What a small helical binder needs to hold an antibiotic biosynthesis monooxygenase

The target is an antibiotic biosynthesis monooxygenase from Reichenbachiella, possibly one domain of the full protein. The binder is a 66-residue minibinder.

Target sequence: MNTEIKELVIYTIKEELKMEYQKVQHIVKACLEEMPGYLGVQSYRSCGQDNQLMDWVGWETLAHAKNAQQELEKHPQFALLMQYVADMKFSGHFKN
Starting binder sequence: SDFEEELREVEALVKEAGLEGNPKLLFLIELIRSVYERTKSPRTKEVAFRELQEVRKEIEEIIASQ

A model of the two together, with the target as the first chain:
Amino acid sequence: MNTEIKELVIYTIKEELKMEYQKVQHIVKACLEEMPGYLGVQSYRSCGQDNQLMDWVGWETLAHAKNAQQELEKHPQFALLMQYVADMKFSGHFKN
Amino acid sequence: SDFEEELREVEALVKEAGLEGNPKLLFLIELIRSVYERTKSPRTKEVAFRELQEVRKEIEEIIASQ
Repeated sequence: MNTEIKELVIYTIKEELKMEYQKVQHIVKACLEEMPGYLGVQSYRSCGQDNQLMDWVGWETLAHAKNAQQELEKHPQFALLMQYVADMKFSGHFKN
Repeated sequence: SDFEEELREVEALVKEAGLEGNPKLLFLIELIRSVYERTKSPRTKEVAFRELQEVRKEIEEIIASQ
């Protein structure tokens, strides 16, 4: 893909839920795989703060990324997922 | 459905294990159920069902250790 979009999200998980979040990640990835334009995700944990995570999500276009965000925010499961999150540090879209 | 049966069994095991007040476990179960019921993807339903089966095994291990 010559012009794919990368979505970068940096966030923290509530301390009491950080170990349980690993189980949820499989479900989140499965949900993302059904979104139009999805190209994959790589997830990383901060070396200095073990409840801080970074998701690096690929999309074919910016429209795909924004549509997926809107669709996810409409579902009750999004509210459940957000209950794991303590703080959203950064969210943005980038192209090459 | 096999998922609904599994969910019923897991909820019964939660009660048997005395875990009704465990927010981590209840939250995970509710997320799995919500994803399963909302998704249109057979693959996503299969992932959710498999995760629920893993939850069942964990609770059974807890009961066995009591």

The site lies mostly on helical parts of the target. One stretch runs from Glu20 to Glu34 and includes Lys23, Val24, His26, Ile27, Ala30 and Cys31. Another runs from Pro76 to Tyr84 and includes Gln77, Leu80, Leu81 and Gln83. Loop residues Glu16, Leu17 and His75 complete it. The surface is thus a greasy patch of Val, Ile, Ala and Leu, edged by acids and one notable base, Lys23.

Every structure and outcome below was computed, not measured, so real binding could turn out differently. For the starting design, the model gave no placement on the target that could be trusted, so its contacts cannot be described. Each step below is judged against the current lead, which at first is this starting design.

Step 1. Lys40→His changed a residue in the loop between binder helices 2 and 3. With no reliable placement of the lead, what Lys40 touched was unknown. The change was predicted to hurt, and the starting design stayed the lead. His40 had no dependable placement either. The swap trades a long, charged side chain for a shorter aromatic ring, but the contacts do not explain the result.

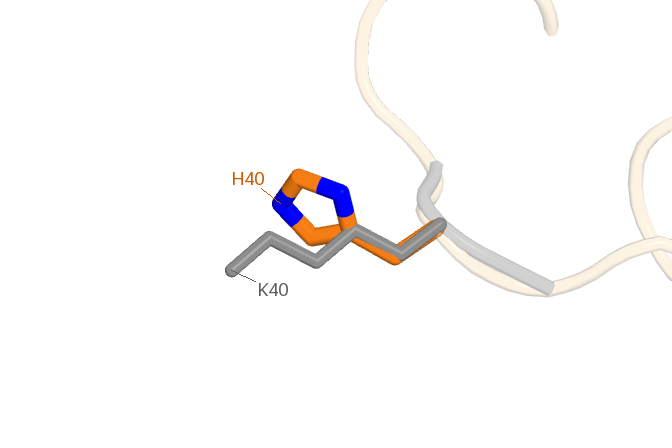
Lys40→His in close-up, with the old side chain gray and the new one orange; no target residue is close enough to be drawn, though any would be blue. Dashes in these pictures mark polar contacts in a single prediction; the text follows the consensus of the predictions, so the two can differ.

Step 2. Glu51→Gln fell in helix 3, again with no trustworthy contacts for the old residue. Predicted binding was essentially unchanged, so the lead kept Glu51. The change removes a negative charge while keeping nearly the same size. Without a reliable pose, nothing can be said about what that charge was doing.

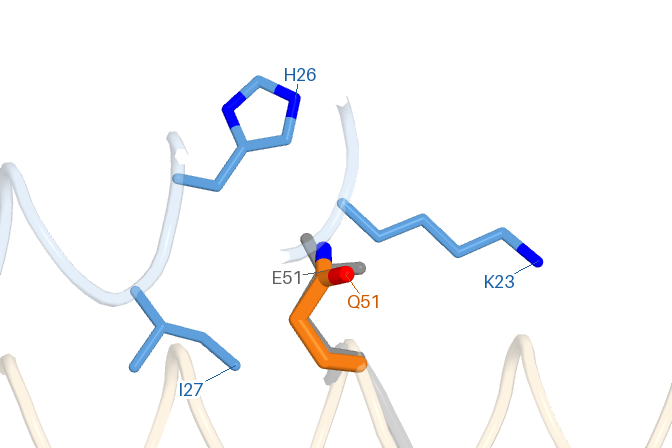
Glu51→Gln in close-up, with target residues Lys23, His26 and Ile27.

Step 3. Leu31→Ile + Ser34→Phe altered two helix 2 positions whose contacts were still unknown. Together they were computed to be unfavorable, and neither was carried forward. The pose remained unreliable. One change reshapes a greasy side chain and the other puts a bulky ring in place of a small polar group; this step cannot say which one mattered.

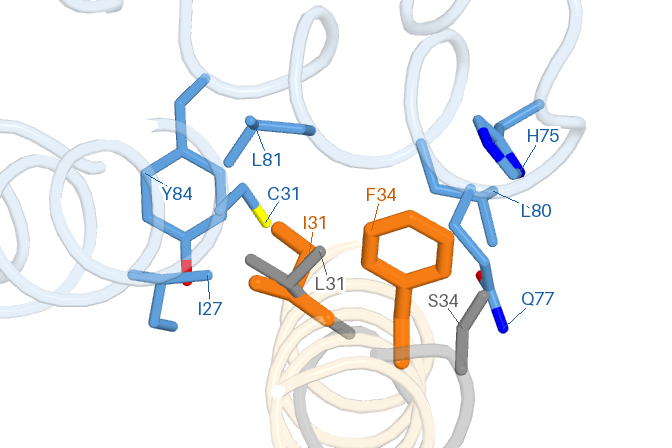
Leu31→Ile + Ser34→Phe in close-up, with target residues Ile27, Cys31, His75, Gln77, Leu80, Leu81 and Tyr84.

Step 4. Leu28→Ala + Arg38→Ser shortened two more helix 2 side chains, with the old contacts equally uncertain. The modelled interaction got weaker, and the starting residues stayed. No dependable contacts appeared. The pair removes both greasy bulk and a positive charge, so the loss may come from either or both.

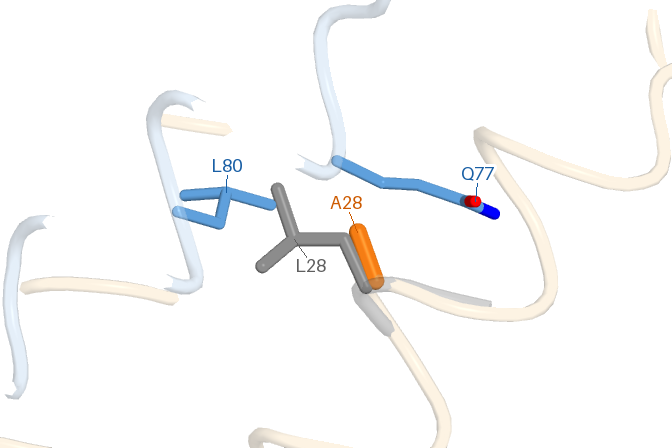
Leu28→Ala, from the paired change, in close-up with target residues Gln77 and Leu80.

Step 5. Glu30→Asp, also in helix 2, kept the negative charge but shortened the side chain. The contacts of Glu30 were not known at this point. Predicted binding was reduced, and Glu30 was retained. Since the charge is the same, the shorter reach is a possible cause, but no reliable contact supports that.

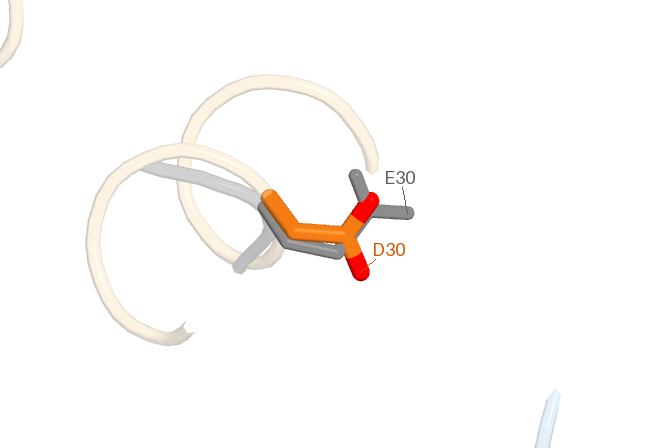
Glu30→Asp in close-up; no target residue is close enough to be drawn.

Step 6. Phe27→Glu + Thr44→Val joined a change in helix 2 to one in helix 3, both at positions without known contacts. The pair was computed to be favorable and became the current lead. Contacts could now be read: Val44 sat against the target's Ala30 and Cys31, while Glu27 made only a slight contact with Leu80. A greasy Val plausibly suits that small, mostly nonpolar spot, but the two changes were not separated.

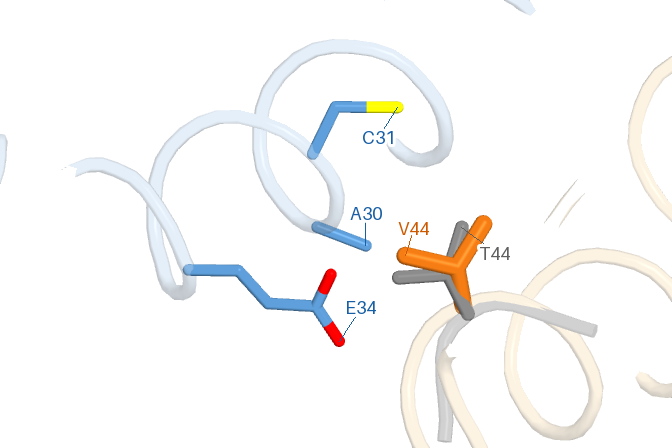
Thr44→Val, from the paired change, in close-up with target residues Ala30, Cys31 and Glu34.

Step 7. Leu28→Ala + Glu54→Tyr started from side chains that both met the target's Lys23: Leu28 in helix 2 firmly, Glu54 in helix 3 only lightly. The modelled interaction became much weaker, and the lead was kept. The pose was no longer reliable, so no new contacts can be named. Losing the bulk of Leu28 and the negative charge of Glu54 beside a lysine could each contribute.

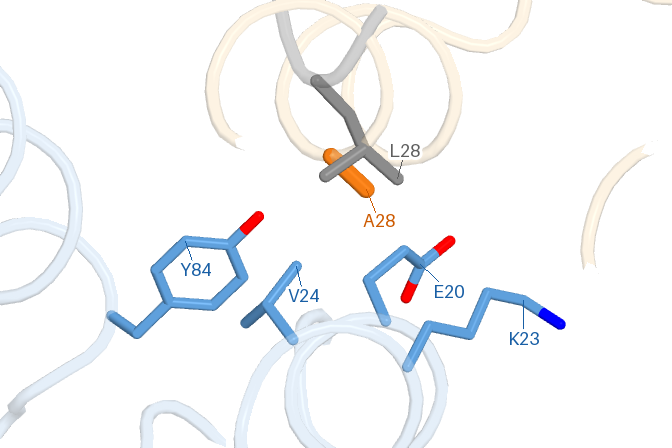
Leu28→Ala, from the paired change, in close-up with target residues Glu20, Lys23, Val24 and Tyr84.

Step 8. Leu31→Ile + Val44→Ala affected two greasy contacts. Leu31 had rested on the target's Gln77 and Leu80, and Val44 on Ala30 and Cys31. Predicted binding was greatly reduced, so both old residues stayed. The dependable pose was lost as well. Ala44 offers less greasy surface than Val, and Ile31 has a different shape from Leu, but the pair leaves their shares unresolved.

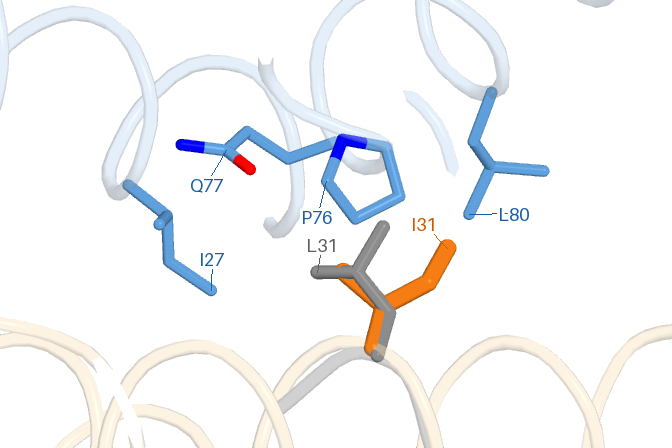
Leu31→Ile, from the paired change, in close-up with target residues Ile27, Pro76, Gln77 and Leu80.

Step 9. Ser34→Thr added one methyl group in helix 2, at a residue with no steady contact with the target. It was expected to hurt badly, and Ser34 was kept. The new pose could not be trusted. With no contact lost at this position, the contacts do not explain so large an effect; crowding from the extra bulk is only a possibility.

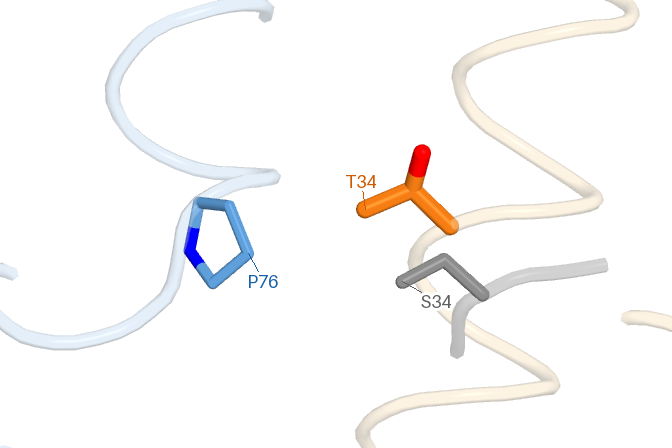
Ser34→Thr in close-up, with target residue Pro76.

Step 10. Val44→Thr + Glu51→Gln changed two helix 3 residues. Val44 had covered the target's Ala30 and Cys31, while Glu51 had lain against Lys23, His26 and Ile27 and formed a hydrogen bond with His26. The pair was computed to be strongly unfavorable and was dropped. No reliable pose remained. Thr is more polar than Val, and Gln lacks the negative charge that suits a neighboring lysine; either could matter.

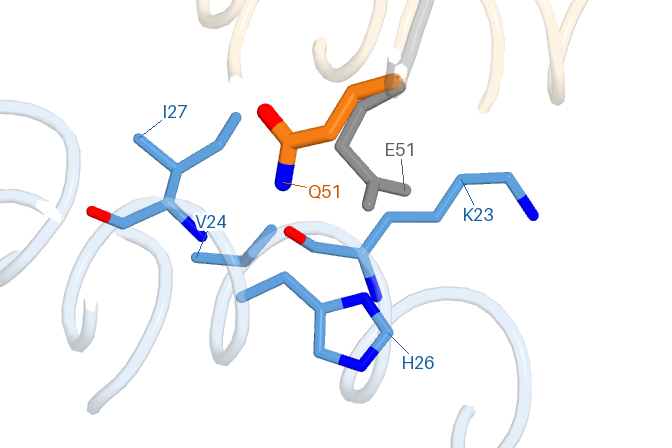
Glu51→Gln, from the paired change, in close-up with target residues Lys23, Val24, His26 and Ile27.

Step 11. Leu31→Ile now came alone. In the lead, Leu31 touched the target's Gln77 and Leu80 from helix 2. Predicted binding was reduced, and Leu31 was retained. Ile31 had no dependable placement. The two side chains are equally greasy and similar in size, so the different branching of Ile is the likelier reason for a poorer fit.

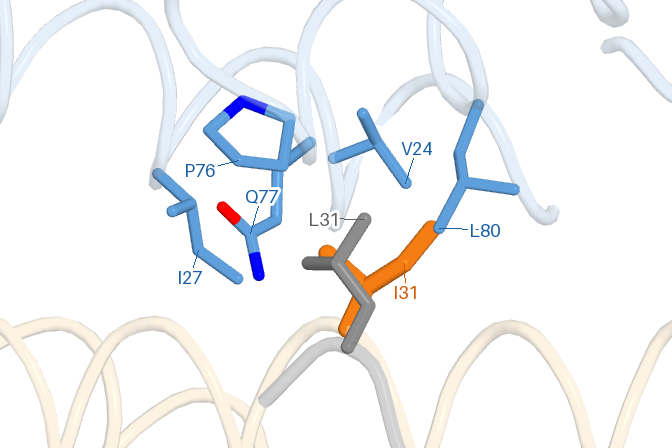
Leu31→Ile in close-up, with target residues Val24, Ile27, Pro76, Gln77 and Leu80.

Step 12. Glu27→Leu replaced a charged helix 2 residue that had only grazed the target's Leu80. The modelled interaction got much stronger, and Leu27 joined Val44 in the new lead. Leu27 now rested on Leu80, Gln83 and Tyr84. Elsewhere, Lys24 gained contact with Glu20, Glu30 with Leu80, and the backbone of Leu28 a hydrogen bond to Tyr84, while Leu31 lost Gln77. A greasy side chain probably suits Leu80 better than a charged one.

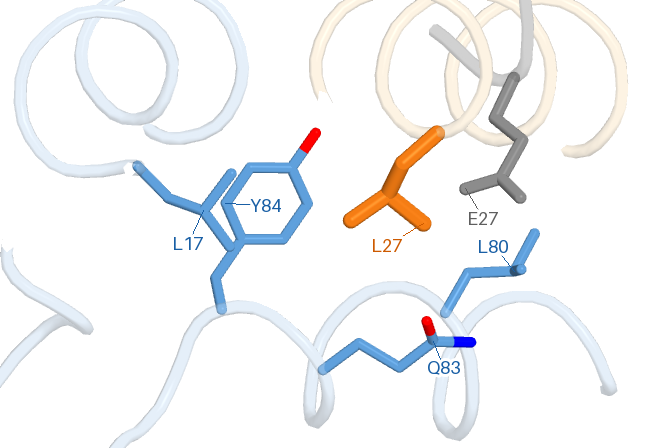
Glu27→Leu in close-up, with target residues Leu17, Leu80, Gln83 and Tyr84.

Step 13. Glu58→Ala removed a negatively charged helix 3 side chain that had formed a salt bridge with the target's Lys23. It was predicted to hurt severely, and Glu58 stayed. Ala58 made no steady contact with the target. The loss of that charge pairing is the likely reason.

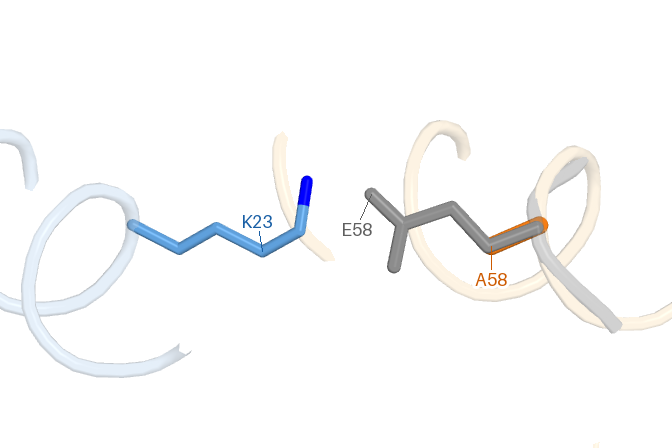
Glu58→Ala in close-up, with target residue Lys23.

Step 14. Arg38→Met changed the end of helix 2, where Arg38 had lain against the target's Pro76 and hydrogen-bonded with Gln77. Predicted binding was about the same, and the lead kept Arg38. Met38 still covered Pro76 but lost the hydrogen bond. Contact with the proline may be enough here, with the polar link adding little.

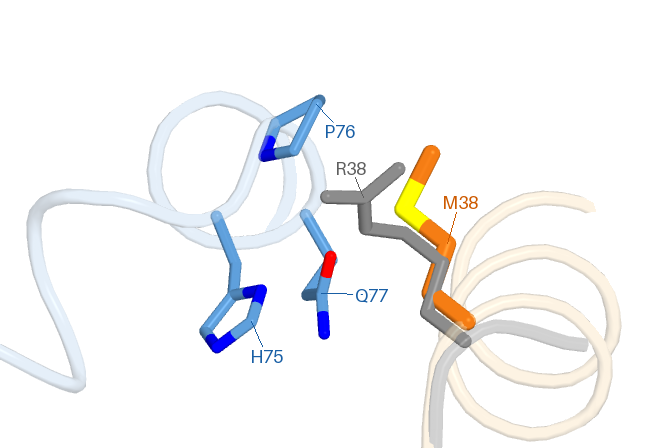
Arg38→Met in close-up, with target residues His75, Pro76 and Gln77.

Step 15. Leu27→Phe + Ile32→Ala altered two helix 2 residues. Leu27 had contacted the target's Leu80, Gln83 and Tyr84, while Ile32 had only brushed Ile27. The pair was computed to be highly unfavorable, and both old residues stayed. The pose ceased to be reliable. Phe27 may be too bulky for the space Leu filled, but the loss of bulk at position 32 could equally be responsible.

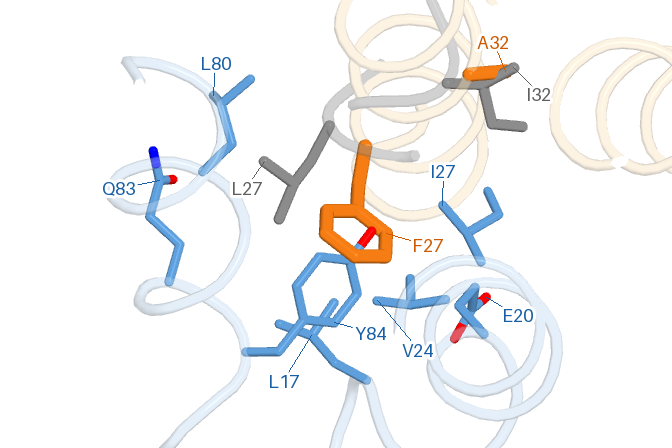
Leu27→Phe + Ile32→Ala in close-up, with target residues Leu17, Glu20, Val24, Ile27, Leu80, Gln83 and Tyr84.

Step 16. Lys24→Glu + Val47→Met paired a charge reversal in helix 2 with a longer greasy side chain in helix 3. Lys24 had touched the target's Leu17 and Glu20; Val47 had touched His26, Ile27 and Ala30. The modelled interaction got far weaker, and neither change was kept. Glu24 kept only Leu17, Met47 lost Ile27, and Leu31 regained Gln77. Placing an acid near the target's Glu20 is a likely problem, though Met47 may share the blame.

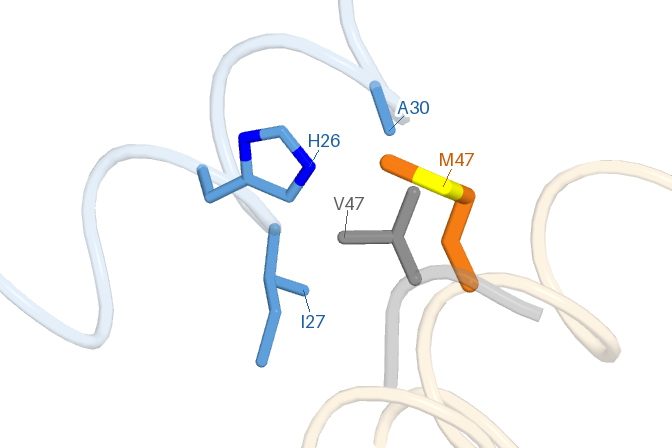
Val47→Met, from the paired change, in close-up with target residues His26, Ile27 and Ala30.

Step 17. Leu31→Phe put an aromatic ring in helix 2 where Leu31 had met the target's Val24 and Leu80. Predicted binding was improved, and Phe31 was carried into the lead. It kept both contacts and added Ile27, Gln77 and Leu81. The larger greasy surface probably covers more of this patch.

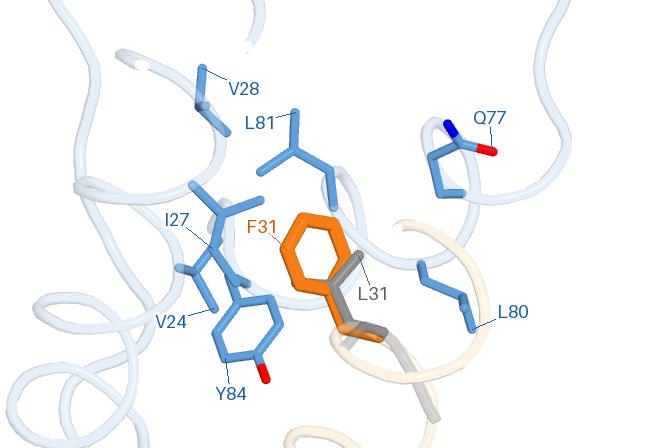
Leu31→Phe in close-up, with target residues Val24, Ile27, Val28, Gln77, Leu80, Leu81 and Tyr84.

That lead is the best design overall. It differs from the start by Phe27→Leu, Thr44→Val and Leu31→Phe, is predicted to bind far better, and has a confident modelled interface.

Final binder sequence: SDFEEELREVEALVKEAGLEGNPKLLLLIEFIRSVYERTKSPRVKEVAFRELQEVRKEIEEIIASQ

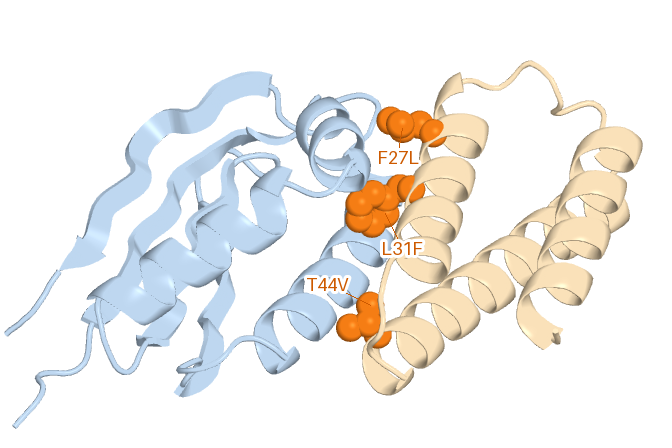
The whole final complex, with the target pale blue, the binder pale orange and the side chains that differ from the start shown as orange spheres.

What this target wants from a binder, as far as the predictions go, is a greasy core with well-placed charges around it. Helix 2 carries much of that core. Position 27 favors Leu against Leu80, Gln83 and Tyr84; Glu was much poorer there, and Phe fared badly in company with another change. Position 31 favors a broad Phe over Leu, while Ile did worse each time it appeared, including alone. Leu28 seems worth keeping, although both of its replacements by Ala came with a second change.

In helix 3, position 44 appears to want a compact greasy side chain against Ala30 and Cys31. Val was present in the better designs, and Ala and Thr appeared only in losing pairs. Val47 extends this contact to His26 and Ile27, and its swap to Met was likewise never isolated.

The charges should answer those of the target. Glu58 facing Lys23 has the clearest support. Glu51 lies near the same lysine, but its value is less certain: Gln made no difference in the starting design and was part of a losing pair later. Lys24 sits sensibly beside the target's Glu20, and an acid there is best avoided, with the caution that its reversal was also paired. Position 38 is more tolerant, accepting Arg or Met against Pro76.

Finally, the predictions favor leaving Ser34 small, even though it makes no steady contact and the reason is unclear. A position that does not touch the target can still matter.